Q: What chemical problem does this site pose?

A: The target, a bacterial DUF3253 domain-containing protein, presents greasy helix and loop side chains close to positively charged arginines. The binder, a nanobody, has to cover the former while accommodating the latter. All structures and binding effects discussed here are computed, not measured.

Q: These are the starting sequences, each numbered straight through, without an antibody numbering scheme.

Target: MSDADSKITIESATSPGHTQRVDRAKYMAMRKALIAVLLTAPPGITVAEAKAALLPALPDDLFPGGDKAGWWLKAVQLDLEAKGTIGRGPDRPVRLFRVSDQR

Nanobody: EVQLVESGGGLVQPGGSLRLSCTASGMSSDFLEMGWYRQAPGNQRELAATISGAGITFYADSVKGRFTISRDKNTVYLQMNSLKPEDTAVYYCHLDIEDDDGDFVDYWGQGTQVTVSS

In silico complex, binder last:
């Protein structure tokens, strides 16, 4: 399988202009799990709450025993924030919500 | 094509209960969020309660502790207890899904009248 098929380019909301290439399958699985736990009502749920809720939905073959889930969640979160797919509230700890295209 | 079928509204006395239901069909994937918005005459539509595809719930402060949202497959229910005249509104089922292009798309029910009056 070619590198283009196995990798995806991600951005970072906290590092504008920076990109990196990451495993496509792990990215997509984490993305699916994250968007399934987030609501559109701001300010949303904390990152810790999102992680706890999405861990059971992660494919075990890609995230054995939840391995590296924290890293992947952060990577996907920052990419989706950069793309405007999700937003964060103004307070700490950070709360996340999904931005609807119809808003 | 996506369709929403709502039921369960009506007239009740203060302190009474109603249960709304909404069934979503015609979707190519599981929903991201389903819930209920409400609109009283002369007011803007406001969120009452929602549930994510993974089961995370949210309630407006005005209904918290009195309303319970729950899910069975593609059907969501809103159990409304201890109803007050202030809960009188048209309740709209809301569905949010990711389409085939990766965009989030909203669908709305026709609305169900809930009236709380002596």
């Amino acid at each position: 399988m070619s590198d283009a098929d196995s990798k995806i380019t991600i951005e970072s909301a906290t590092s504008p202009g920076h990109t990196q290439r990451v495993d496509r399958a792990k990215y997509m699985a984490m993305r699916k799990a994250l968007i399934a736990v987030l609501l559109t009502a701001p300010p949303g749920i904390t990152v810790a709450e999102a992680k706890a809720a999405l861990l059971p939905a992660l494919p075990d073959d890609l995230f054995p025993g939840g391995d590296k889930a924290g890293w992947w969640l952060k990577a996907v979160q920052l990419d989706l924030e950069a793309k405007g797919t999700i937003g964060r509230g103004p307070d700490r700890p950070v709360r996340l919500f999904r931005v609807s295209d119809q808003r | 094509e996506v369709q929403l079928v709502e039921s369960g509204g009506g007239l009740v006395q203060p302190g009474g209960s109603l249960r709304l239901s909404c069934t979503a069909s015609g979707m190519s994937s599981d929903f991201l969020e389903m819930g209920w918005y409400r609109q009283a005459p002369g007011n803007q539509r406001e969120l009452a309660a929602t549930i994510s595809g993974a089961g995370i719930t949210f309630y407006a402060d005005s209904v918290k502790g009195r309303f319970t949202i729950s899910r069975d497959k593609n059907t969501v229910y809103l159990q409304m207890n201890s109803l007050k005249p202030e809960d009188t509104a048209v309740y709209y089922c809301h569905l949010d899904i990711e389409d085939d292009d990766g965009d989030f798309v909203d669908y709305w029910g026709q609305g169900t009248q809930v009236t709380v009056s002596s």

The first design is G102L, in the binder's CDR3. What happens?

A: The glycine only grazes target R31. Predicted affinity rises with the replacement. Leucine lies against R31, probably supplying nonpolar surface for the arginine's hydrocarbon stem, although binder D106 loses a hydrogen bond to target S100. This becomes the template, the best design so far, on which the next is built and judged.

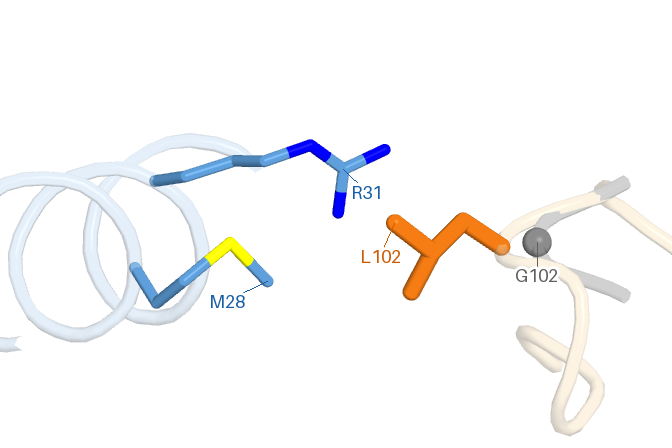
G102L is shown near target M28 and R31, with the old side chain gray, the new one orange and target residues blue. These views use one predicted model apiece and draw its polar contacts as dashes; a bond that most other predictions lack is treated as absent in the text.

Q: What about I56V+E98Q?

A: Binder I56, in CDR2, rests on target V37 and A53, while binder E98 forms a salt bridge with target R31. The pair is inferior by the score. Valine touches target V37 and I45, but glutamine hardly reaches R31, and binder L102 loses its packing there. The missing charge is a plausible cause, though the valine may contribute.

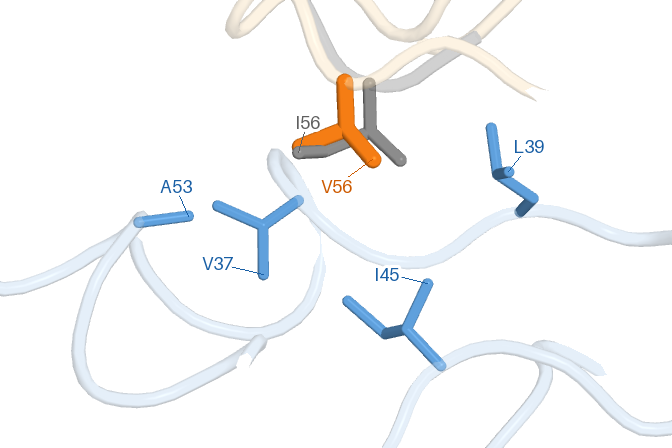
I56V is shown with target V37, L39, I45 and A53.

Q: And T57Y+F104W?

A: Binder T57 brushes target L39, and binder F104 sits against target T85 and R98. This design is predicted to be severely damaging. No reliable pose emerges, so there are no new contacts to interpret. Either larger side chain might crowd the interface.

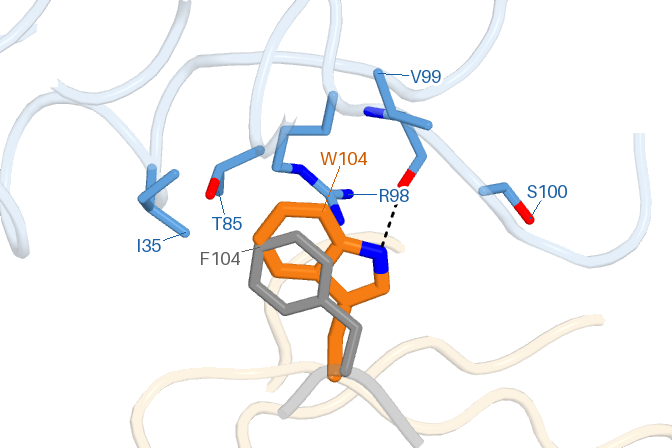
F104W is shown with target I35, T85, R98, V99 and S100.

Q: How does I51K+L102Q fare?

A: Binder I51 has only marginal contact with target L39, while L102 leans on target R31. Predicted affinity is about level, and the template stays. Lysine remains peripheral and glutamine still packs against R31, suggesting that position 102 needs some reach but not strictly a hydrophobic side chain.

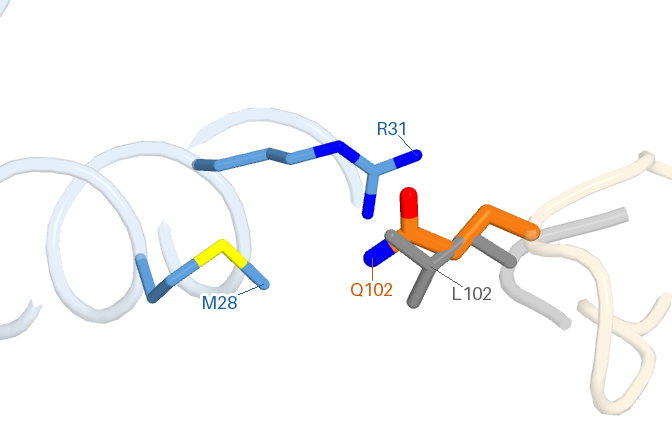
L102Q is shown with target M28 and R31.

Q: What does L32Q+A54I do?

A: Binder L32, in CDR1, lies against target I35 and R98. Binder A54 touches target A36 and V37 and makes a backbone hydrogen bond with A36. Predicted affinity falls sharply. Glutamine barely engages the target, and isoleucine keeps the packing but loses the hydrogen bond. Polarity at 32 or bulk at 54 could each be responsible.

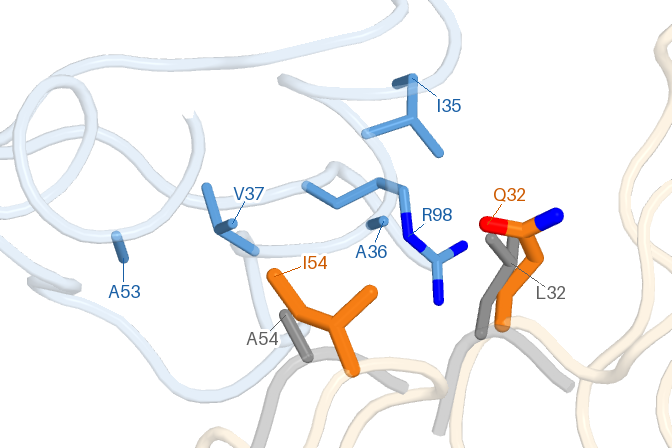
A54I and L32Q are shown with target I35, A36, V37, A53 and R98.

Q: And L32D+F104E?

A: Binder L32 covers target I35, F104 covers target T85, and both touch target R98. The design is far inferior by the score. It has no dependable pose. Acids might seem suited to an arginine, but these positions probably need nonpolar surface, though the two effects cannot be separated.

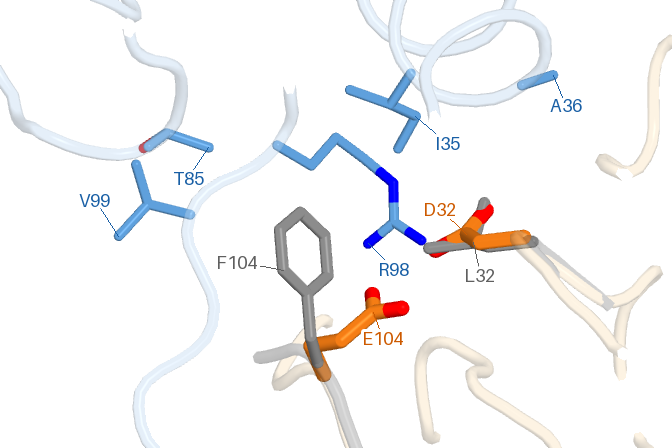
F104E and L32D, laid onto the earlier design's pose, are shown with target I35, A36, T85, R98 and V99.

Q: What comes of F58P?

A: The ring of binder F58 rests on target A41. Predicted affinity falls steeply, and the complex cannot be placed with confidence. Proline lacks a backbone NH and restricts the chain, so it may distort the strand at the end of CDR2.

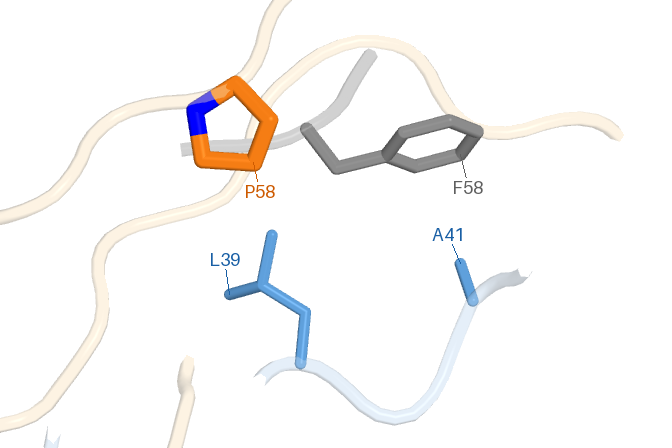
F58P is shown with target L39 and A41.

Q: And F58D?

A: This replaces the same ring on target A41, and is predicted to be heavily damaging. Again no trustworthy pose results. A charge may be costly beside the target's nonpolar L39 and A41.

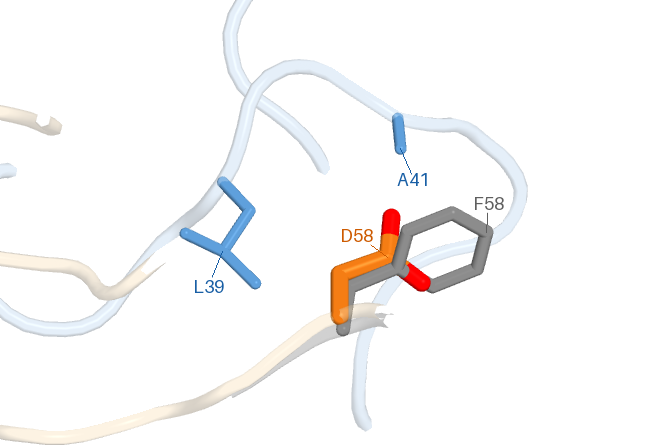
F58D, laid onto the earlier design's pose, is shown with target L39 and A41.

Q: What about D103N+D106S?

A: Binder D103 has no lasting target contact, and D106 skims target S100 and Q102. Together the replacements are predicted to be advantageous, and they enter the template. Asparagine still makes no steady contact, and serine only brushes target S100, D101 and Q102, so the contacts do not explain the gain. Less negative charge on an acidic CDR3 near target D101 may help.

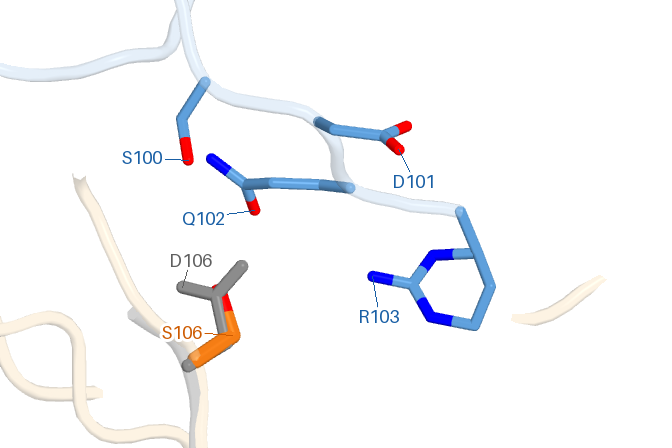
D106S is shown with target S100, D101, Q102 and R103.

Q: How does F58A fare?

A: The binder gives up the ring that meets target A41. This is predicted to be tolerated, with no clear gain, so the template keeps F58. Alanine grazes target L39, and binder T50 picks up packing there. The ring thus seems dispensable, which suggests that proline and aspartate bring problems of their own.

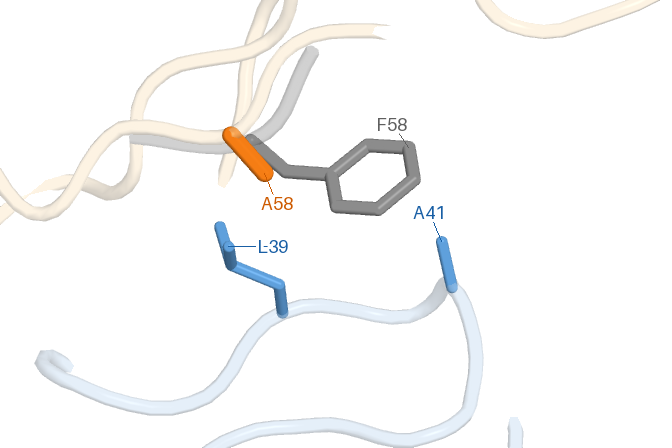
F58A is shown with target L39 and A41.

Q: What happens with G53Q+L102R?

A: Binder G53 scarcely meets target A36, while L102 now rests on target M28 and R31. This design is superior by the score and becomes the template. Glutamine packs on A36, and their backbones share a hydrogen bond. Arginine keeps the packing on R31 and adds a hydrogen bond involving backbone, while binder F104 gains one to target S100. These bonds may outweigh having like charges close together, but neither replacement can be credited alone.

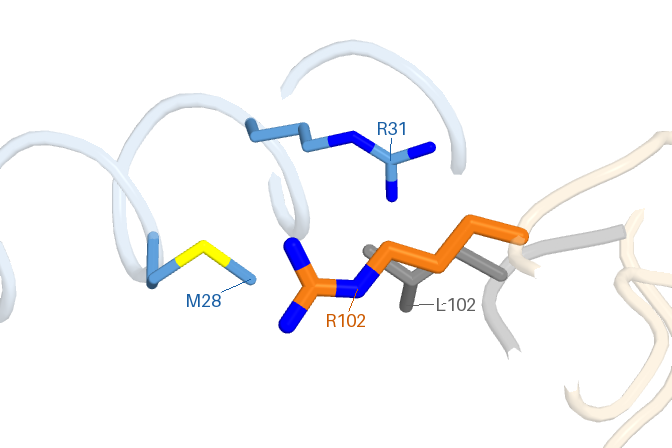
L102R is shown with target M28 and R31.

Q: And Y107V?

A: Binder Y107 lies against target R103. Predicted affinity holds roughly steady, and the template is unchanged. Valine makes no persistent contact, and packing shifts around CDR2, so the tyrosine's contact at the target's tail probably adds little.

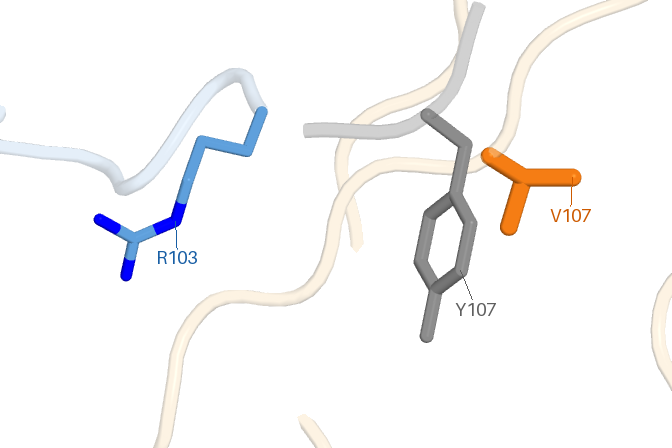
Y107V is shown with target R103.

Q: What does I56M do?

A: Binder I56 still covers target V37 and A53. The design is about equal by the score and is not carried forward. Methionine keeps those partners and also reaches target L39 and I45, but binder T50, A54 and D96 each lose some packing. The gains and losses may cancel.

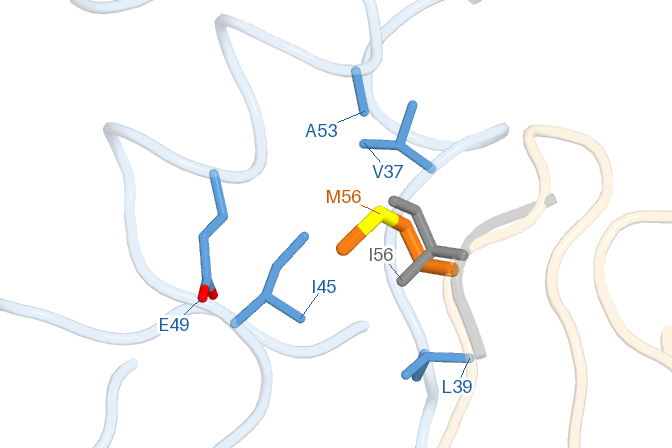
I56M is shown with target V37, L39, I45, E49 and A53.

Q: What about D96F?

A: Binder D96 forms a salt bridge with target R98, hydrogen-bonds to S100 and touches T40. The replacement is predicted to be strongly damaging. Phenylalanine packs against the same residues but can make neither polar interaction, and binder F104 loses contact with target I35. Nonpolar bulk is apparently a poor substitute for the carboxylate here.

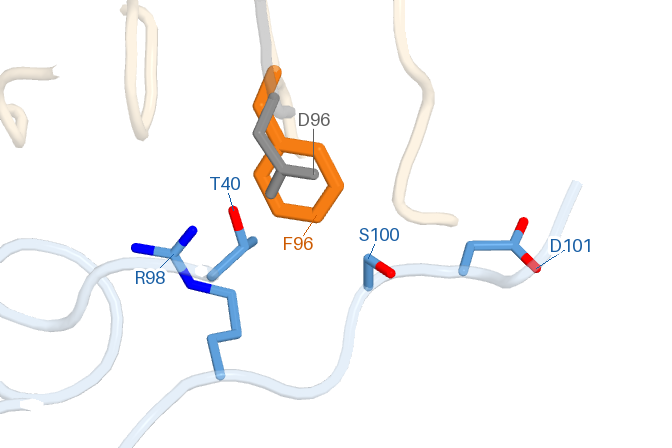
D96F is shown with target T40, R98, S100 and D101.

Q: And F104I?

A: In this template, binder F104 nestles among target I35, T85, R98, V99 and S100, with backbone hydrogen bonds to S100 and D101. Predicted affinity falls a long way. Isoleucine merely grazes R98, the hydrogen bonds disappear, and binder V105 loses its own to S100. Being hydrophobic seems insufficient: the flat ring probably fits this surface and holds the neighboring backbone in place.

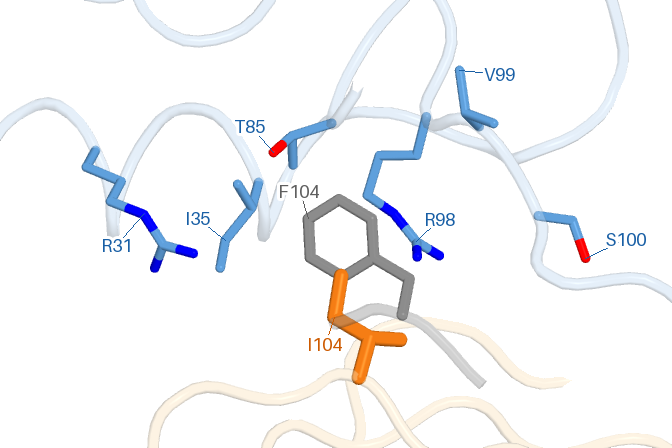
F104I is shown with target R31, I35, T85, R98, V99 and S100.

Q: How about I51V?

A: Binder I51 makes no consistent target contact in this template. The replacement is predicted to be tolerated, without improving on it. Valine only brushes target L39, as lysine does, so this position probably contributes little to the interface.

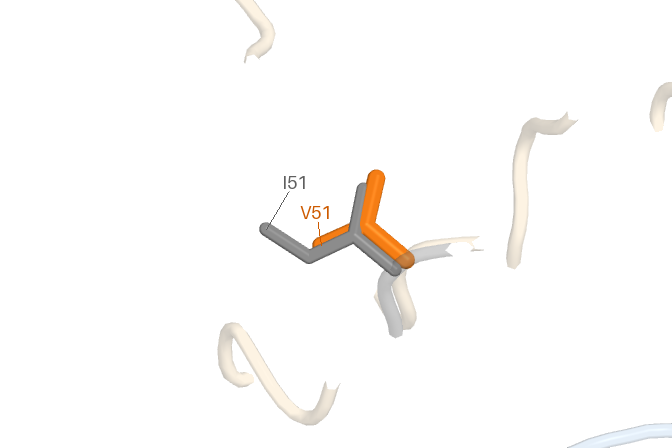
I51V is shown, with no target residue close enough to be drawn.

Q: Which design is best overall?

A: It is the template carrying G53Q+G102R+D103N+D106S, which is far superior to the start by the score and has a confidently predicted interface.

Final nanobody: EVQLVESGGGLVQPGGSLRLSCTASGMSSDFLEMGWYRQAPGNQRELAATISQAGITFYADSVKGRFTISRDKNTVYLQMNSLKPEDTAVYYCHLDIEDDDRNFVSYWGQGTQVTVSS

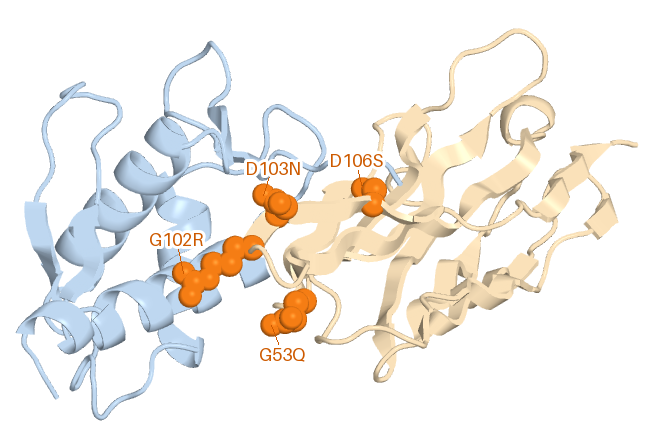
The whole final complex is shown with the target pale blue, the binder pale orange and the side chains that differ from the start as orange spheres.

Q: What does this target want from a binder?

A: The predictions most clearly favor phenylalanine at binder 104, against target I35, T85 and R98 to S100, and aspartate at binder 96, paired with target R98. They also support keeping L32 on target I35, a small A54 beside target A36, and binder E98 opposite target R31, although those positions change only in paired replacements. Binder E33 bonds to target T40 and R98 in both the starting and final models, but is untested.

Around that core, the predictions favor a side chain longer than glycine at binder 102, and isoleucine or methionine at 56 over target V37. The best design also has glutamine at 53 and neutral polar residues at 103 and 106, where its CDR3 backbone runs along the target's tail. Binder 51 and 107 appear more forgiving. The changes to avoid are proline or aspartate at 58, isoleucine at 104 and phenylalanine at 96, along with, less certainly, tryptophan or glutamate at 104 and polar residues at 32.